A minibinder for a DUF547 domain-containing protein

We start with a 77-residue helical minibinder, sitting with its third helix laid across the target, a DUF547 domain-containing protein from an uncultured Maribacter species.

Target sequence: MRLSILLISVVVWSWSNLMTAQTTTENLHSGWNTLLKTYVDADGNVDYKNLKSCTPKIAAYLAKLENNAPNSTWSKNEKLAFYINLYNAATVNLILDNYPIKSIKKISRPWDKKWIAVGDKTLSLGDIEHKVLRKMQEPRIHFVINCASYSCPKLKNEAFVSSQIENQLEEATRSFINDPKRNKIDSKEAKLSKIFNWFKKDFTTKGSILDFITPYTSVKLTKQTDIDYVDYNWSLNEKK

Starting binder sequence: MTEEEKDASKRLADYVILPGSDPDSPEAQALMSILGMSNSDFDEMTDKLFEMYMEFKAQGGTLDEFLDYLDGLIDSQ

Modelled complex:
Amino acid sequence: MRLSILLISVVVWSWSNLMTAQTTTENLHSGWNTLLKTYVDADGNVDYKNLKSCTPKIAAYLAKLENNAPNSTWSKNEKLAFYINLYNAATVNLILDNYPIKSIKKISRPWDKKWIAVGDKTLSLGDIEHKVLRKMQEPRIHFVINCASYSCPKLKNEAFVSSQIENQLEEATRSFINDPKRNKIDSKEAKLSKIFNWFKKDFTTKGSILDFITPYTSVKLTKQTDIDYVDYNWSLNEKK
Amino acid sequence: MTEEEKDASKRLADYVILPGSDPDSPEAQALMSILGMSNSDFDEMTDKLFEMYMEFKAQGGTLDEFLDYLDGLIDSQ
């Protein structure tokens, strides 16, 4: 009887700690998730005009991420969710600080300026992309990080979370590849987003670019399929 | 290209990449005048430069290395 009560208490304590840890990690992004659901439509267009009044909420989220930097106890999926959301929130914040503008290209050194605080470090958007995310051997990150432009992958209208990130990465990849605004694919010619050319090394570790794309499309792609790249539209991803 | 035109091209490319792409700024307009560029020509050049820069960065290049690369291309004109 006494031993059974002790075992129940230890199990309940362990379950409570596990549930709290899991909830805390996913709750890190809840404020960002709310902003995305309110101001980003299903096509990834952002209502920057109305989101401007929420700049303090974005700053609070970025400060929360600063104070909750990933460490060695975090899973790969927790780190992916953190840095993908950080990249996207920082990009939206950068646009709002300069809004109205027609393009991210109107901003000085938008990917090279170090201004994003994470723990005791200050990172650029380029640092997050090239020194963190691209080193995680997950090529699908290129379909979920958003550069505020028409031709970028859609800004997803929900935050990335560790418990859902596999499904979120797969859905975003399938959606991007099959989006006729970004890619035009038939059996004779694949007119692809320049993202595939810029980051070719990330997509060719296990085969060709076409080998990477083939599982996501119903079109039969072969070594005879010609690859071409479409012009990149840098205009702001703004909801009209 | 004359040496003045090469110098203006280098300065305009630096302007686009470093401070930001505003064709209506006095700095951009002065350089565009030397080069005989319209605002439409400026926008096209800007798009091409940023596309080249994205590829250069993706291959591990630095901003300074990219600017040196552009200088070499301009000098070859």

All the structures and binding effects here are model predictions, and experiments could tell a different story.

Along that helix, binder residues F50 and M54 rest on target tryptophans: both on W111 and W234, and M54 on W198 too. Around them, binder D47, E51 and K57 form salt bridges with target K105, K194 and D112, respectively. Near the end of the binder's first helix, L18 and S21 hydrogen-bond to the target stretch from K105 to R109. Every mutation we discuss is in the binder.

Round 1. Carrying T46S, the complex is predicted to be more stable than the starting design. In helix 3, threonine packs against target K105, whereas serine hydrogen-bonds to it. Dropping the methyl group may let the hydroxyl settle more comfortably beside the lysine. Other contacts move too: binder D47 now leans on target W234, while binder Q59 loses its hydrogen bond to target K201. T46S becomes the running best.

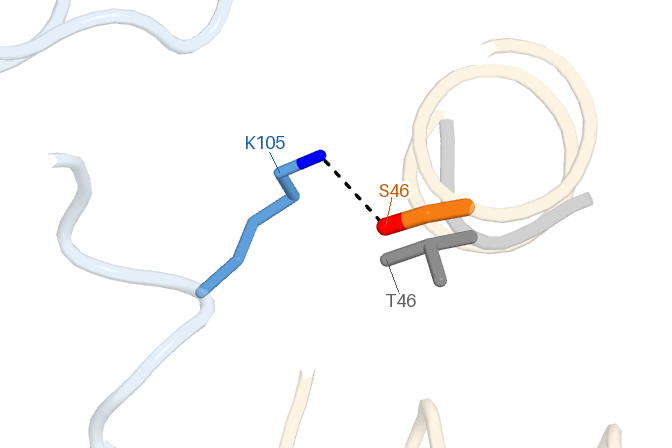
T46S beside target K105, with the old side chain in gray, the new one in orange and target residues in blue. Dashes in these pictures mark polar contacts in a single prediction; some don't hold up in repeat predictions, and the text doesn't count them.

Round 2. If S21N is tested, it should come out level with the running best. This loop serine makes a backbone hydrogen bond with target K106. Asparagine keeps it, adds further hydrogen bonding to K106, and rests against both K105 and K106. Extra contacts evidently need not improve the prediction, and we keep serine.

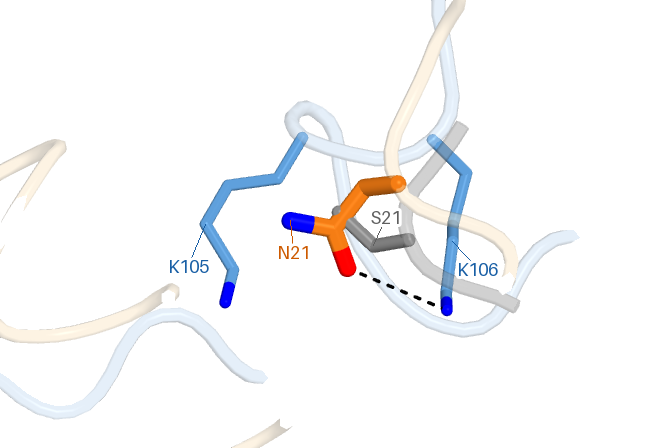
S21N with target K105 and K106.

Round 3. D43Q+F50W may leave the binder as potent as the running best, by the model's estimate. Neither residue at position 43 has a lasting contact with the target. At 50, tryptophan covers target K105, W111 and W234, as phenylalanine does, and also reaches P110. The site seems to have room for a larger aromatic ring, but we keep neither mutation.

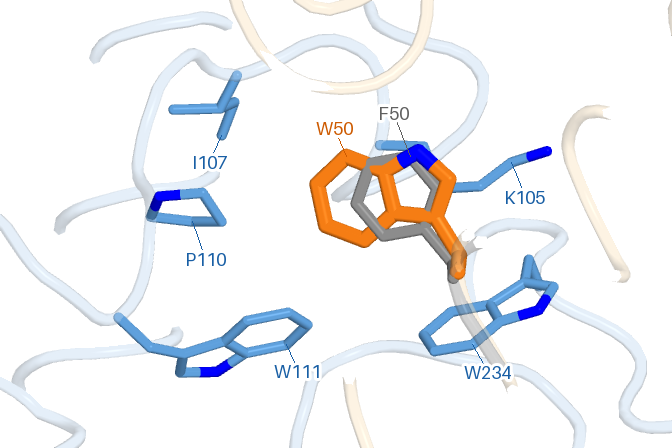
F50W among target K105, I107, P110, W111 and W234.

Round 4. So, F50I+E51L versus the running best: the variant is predicted to bind far more weakly. F50 normally lies against the target's tryptophans, while E51 pairs with target K194 and packs on W198 and Y232. With both replaced, the model cannot place the binder reliably, so we have no new contacts to read. A flat ring and a charge have gone together, and this round alone cannot separate them.

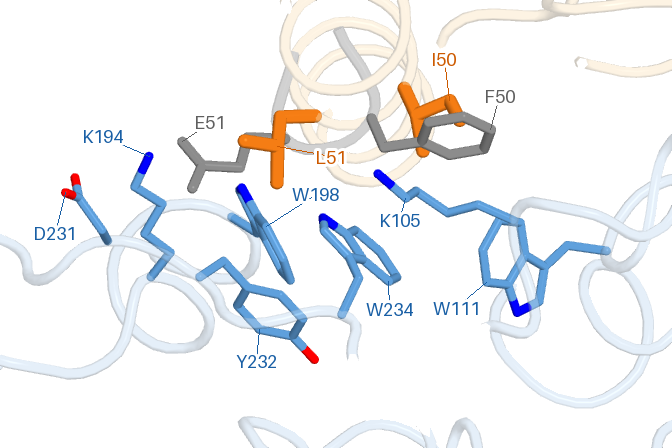
F50I+E51L with target K105, W111, K194, W198, Y232 and W234.

Round 5. According to the prediction, F50E makes the binder much worse at holding the target. Again, no dependable binding arrangement emerges. Glutamate might in principle pair with target K105, but it probably pays heavily for putting a charge where an aromatic ring covers W111 and W234. F50 stays.

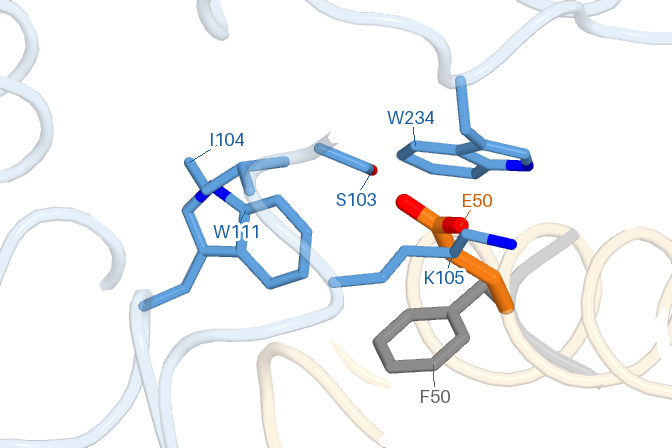
F50E laid onto the earlier design's pose, near target K105, W111 and W234.

Round 6. Carrying E51K, the modelled complex appears far less stable than the running best. The glutamate has a salt bridge to target K194, although it also sits near the like-charged D231. With lysine, the binder's position becomes uncertain. A plausible reason is that an attraction to K194 has turned into a repulsion, and we drop the mutation.

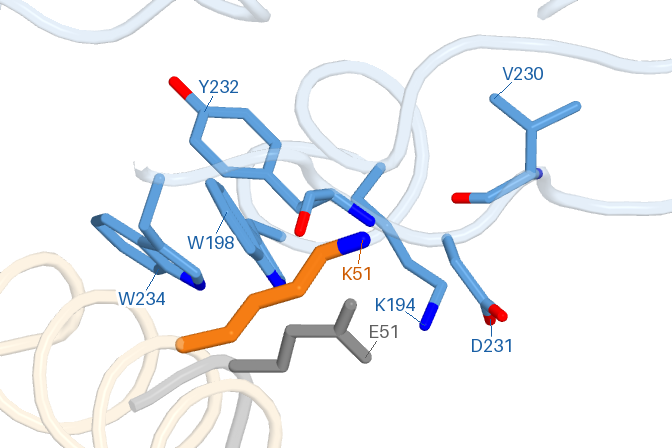
E51K laid onto the earlier design's pose, near target K194, W198, D231 and Y232.

Round 7. If E51L is tested alone, we expect it to finish level with the running best. Leucine gives up the salt bridge and hydrogen bonds, escapes the nearby negative charge of target D231, and packs against K194, W198, Y232 and W234. Those changes seem to cancel, so E51 stays. The salt bridge looks dispensable, which points to F50I as the likely trouble in round 4.

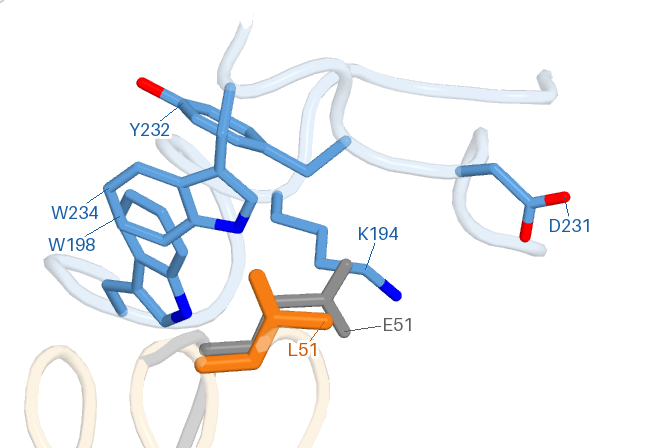
E51L with target K194, W198, D231, Y232 and W234.

Round 8. M54Y may render the binder no more and no less potent than the running best, the model suggests. Tyrosine meets target W111, W198 and W234, just as methionine does, but the binder shifts. Its L18, S21 and S46 lose hydrogen bonds, while I17 gains one to target R109 and F50 reaches P110. The ring apparently fits at the price of rearrangement, and we keep methionine.

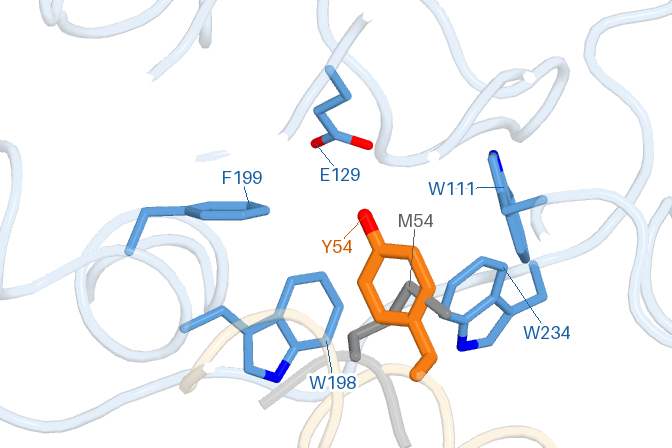
M54Y among target W111, E129, W198, F199 and W234.

Round 9. For D47E+F50L versus the running best, the computed answer is much weaker binding. D47 ordinarily pairs with target K105 and touches W234, both neighbors of F50 as well. The variant has no trustworthy placement. The longer acid may contribute, but every non-aromatic replacement at 50 so far has come with a large predicted loss, so the missing ring is our main suspect.

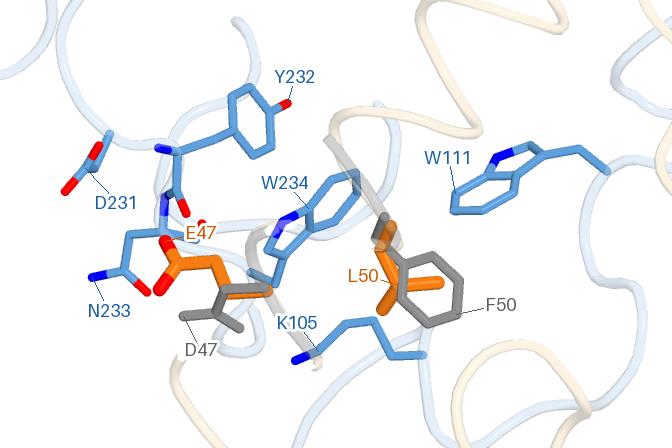
D47E+F50L laid onto the earlier design's pose, near target K105, W111, N233 and W234.

Round 10. According to the prediction, V16A leaves the binder far less able to hold the target. This valine in helix 1 only grazes target K105, yet with alanine the model finds no convincing way to seat the binder. The interface contacts don't explain that. Perhaps valine supports the binder's own fold, and we leave it in place.

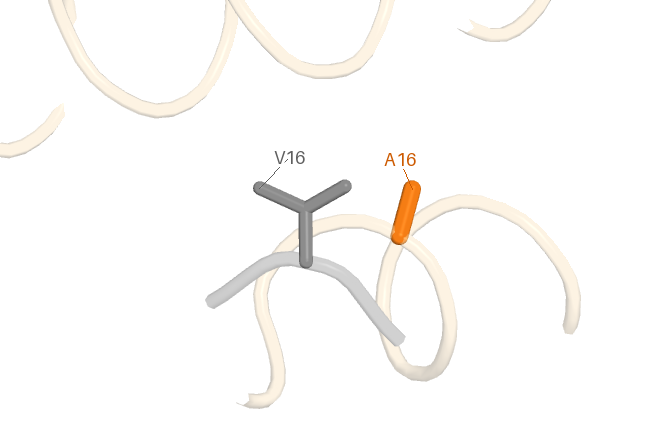
V16A, with no target residue close enough to be drawn.

Round 11. Carrying E51N+L63E, the complex appears more stable than the running best in the prediction. Asparagine at 51 trades the salt bridge for packing against target K194, keeps contact with W198, and hydrogen-bonds to W234, with no charge to oppose D231. In helix 4, leucine 63 rests on target R109 and D112; glutamate adds a salt bridge to R109, despite the nearby negative D112. Either mutation could be helping, and both join the running best.

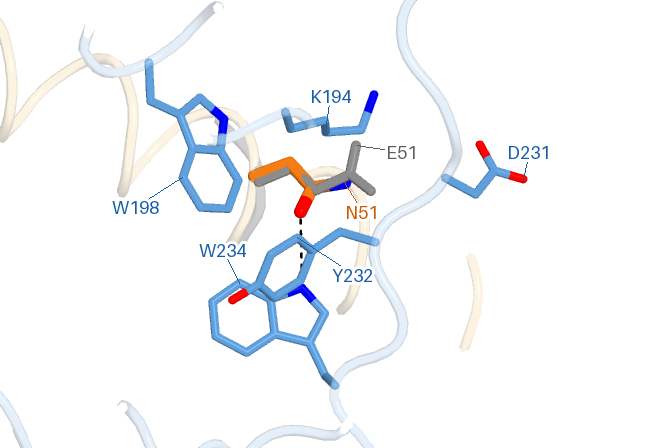
E51N with target K194, W198, D231, Y232 and W234.

Round 12. If S46T+E63D is tested, it should fall behind the running best. Threonine now hydrogen-bonds to target K105 too, so that bond is not unique to serine. The shorter acid at 63 still pairs with target R109, but stops packing on it and lies against D112, making a backbone hydrogen bond there. Binder Y53 loses its own hydrogen bond to D112. We cannot divide the cost between the mutations, and keep neither.

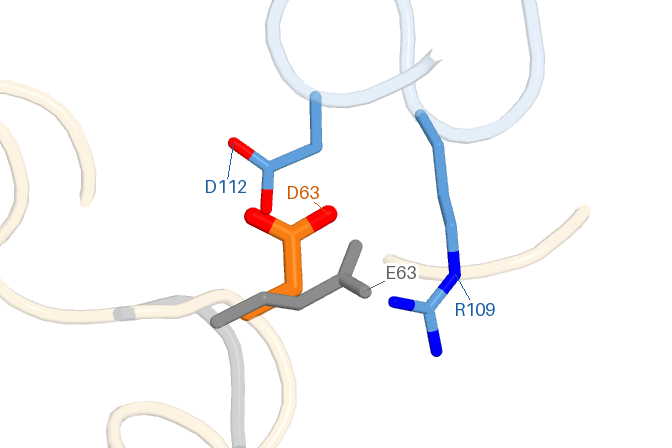
E63D between target R109 and D112.

Round 13. P19T may render the binder far more potent than the running best, according to the model. This loop proline just brushes target S108, and threonine makes only glancing contact with K105, I107 and S108. That hardly explains so large a gain. Removing proline's ring may let the backbone sit better between binder L18 and S21, which both bond to the target. We carry P19T forward.

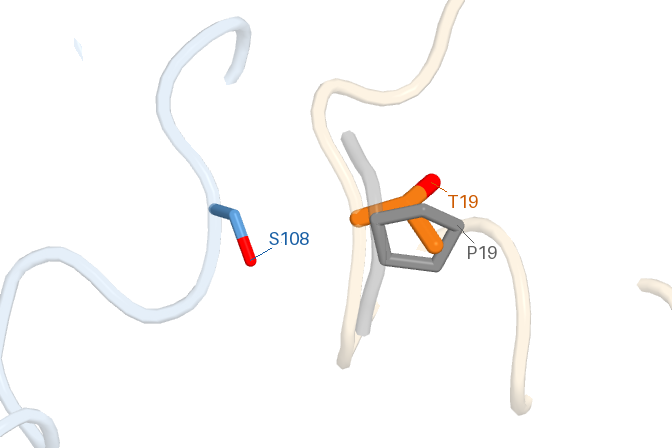
P19T beside target S108.

Round 14. So, K57N+E63D versus the running best: the variant is expected to bind more weakly. Lysine 57 has a salt bridge to target D112, which asparagine exchanges for a hydrogen bond to H130. Aspartate 63 again pairs with R109 without packing on it, and binder Y53 again lets go of D112. Poorer pairing around D112 could explain the loss, though neither mutation is isolated. Both are dropped.

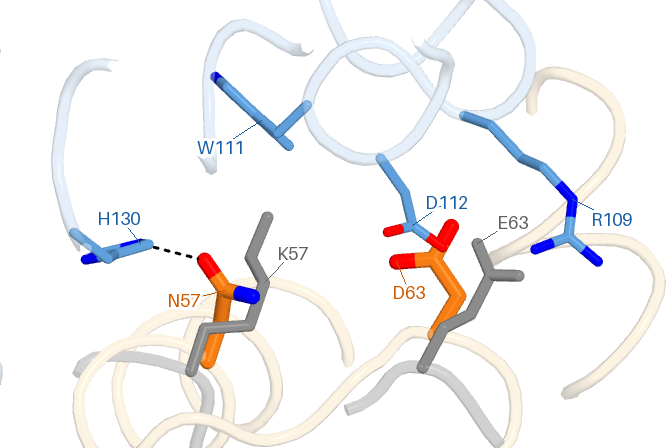
K57N+E63D with target R109, W111, D112 and H130.

Round 15. According to the prediction, Q59D makes the binder no better or worse at holding the target. Glutamine, late in helix 3, hydrogen-bonds to the backbone of target W198 and to K201, on which it also rests. Aspartate replaces all that with a salt bridge to K201. It looks like an even trade, and Q59 stays.

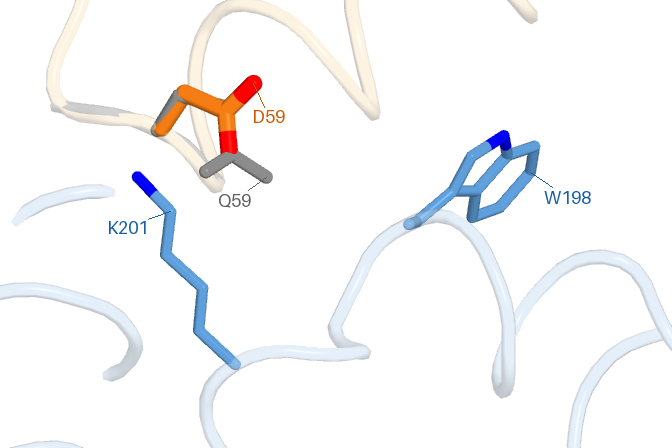
Q59D near target W198 and K201.

Round 16. Carrying I17T+K57W, the predicted complex looks much less stable than the running best. Isoleucine 17 in helix 1 lightly touches target R109, and threonine has no regular contact. Tryptophan 57 packs on target W111, G126 and H130 and hydrogen-bonds to H130, but the D112 salt bridge is gone. That loss may matter, as may putting a polar residue beside the sensitive V16. We keep neither mutation.

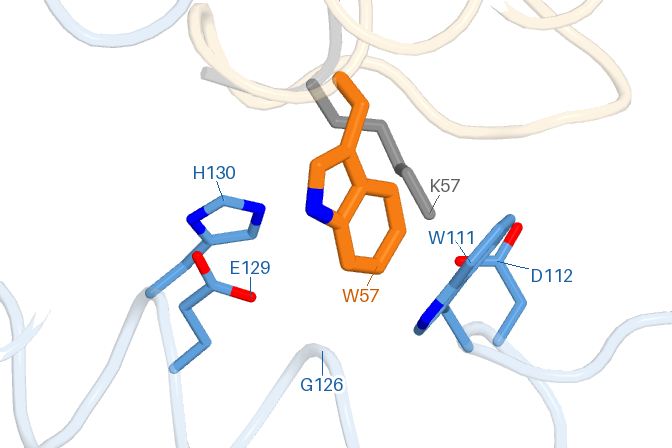
K57W among target W111, D112, G126, E129 and H130.

Round 17. If E55K is tested, it should roughly match the running best. Both side chains lie against target W198, though binder Q59 loses its hydrogen bond to that residue's backbone. This helix 3 position probably touches the ring through its carbon chain, with little regard for charge. We retain glutamate.

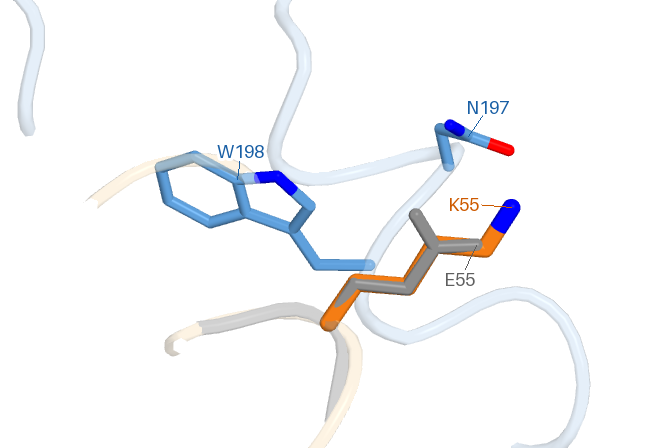
E55K beside target N197 and W198.

Round 18. L18E+M54L may make the binder far less potent than the running best, as modelled. Glutamate 18 preserves the backbone hydrogen bond to target S108, and leucine 54 meets the same tryptophans as methionine. The contacts therefore offer no explanation. A charge at 18 could unsettle helix 1, or branched leucine could fit less snugly, and we take neither forward.

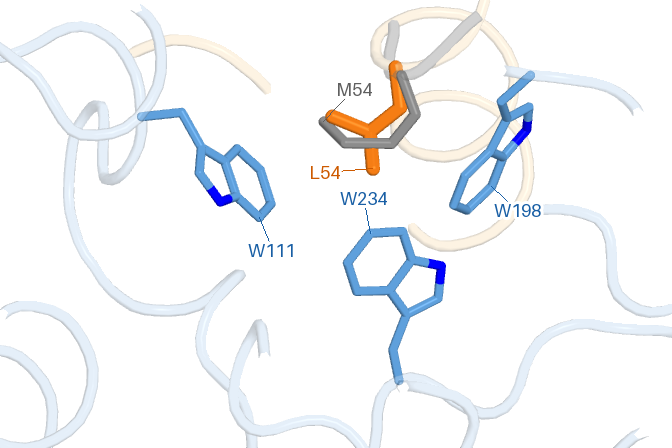
M54L among target W111, W198 and W234.

The best design overall is the one from round 13, carrying P19T+T46S+E51N+L63E. It is predicted to bind far better than the start, with a confidently modelled interface.

Final binder sequence: MTEEEKDASKRLADYVILTGSDPDSPEAQALMSILGMSNSDFDEMSDKLFNMYMEFKAQGGTEDEFLDYLDGLIDSQ

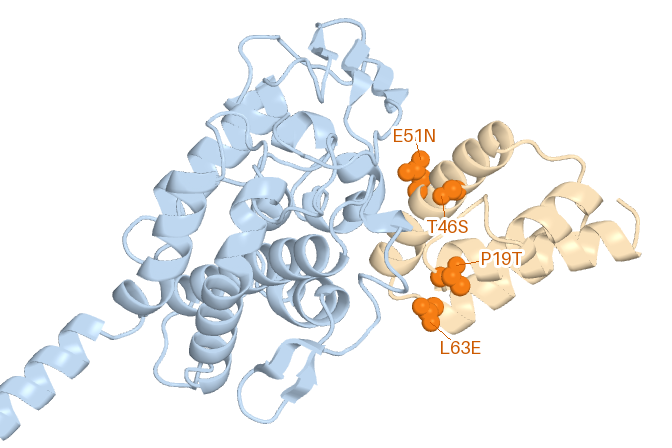
The whole final complex, with the target in pale blue, the binder in pale orange and the side chains that differ from the start as orange spheres.

What does this target want? The predictions favor a helix that covers its tryptophans W111, W198 and W234. Binder position 50 should be aromatic, phenylalanine or tryptophan, and position 54 can be methionine or tyrosine. At 51, the best design has a neutral asparagine; glutamate and leucine are accommodated, but lysine is to be avoided.

Around that center, the predictions favor polar partners for the target's charges: binder S46 and D47 for K105, Y53 and K57 for D112, and E63 for R109. Variants that shorten E63 or replace K57 fare worse, though always alongside another mutation. Positions 21, 55 and 59 accept the alternatives tried.

Finally, the predictions favor threonine over proline at 19, beside the backbone contacts of L18 and S21, and valine over alanine at 16. Replacing I17 or L18 with polar residues also deserves caution. These positions show that a side chain with very little target contact can still matter greatly to predicted binding.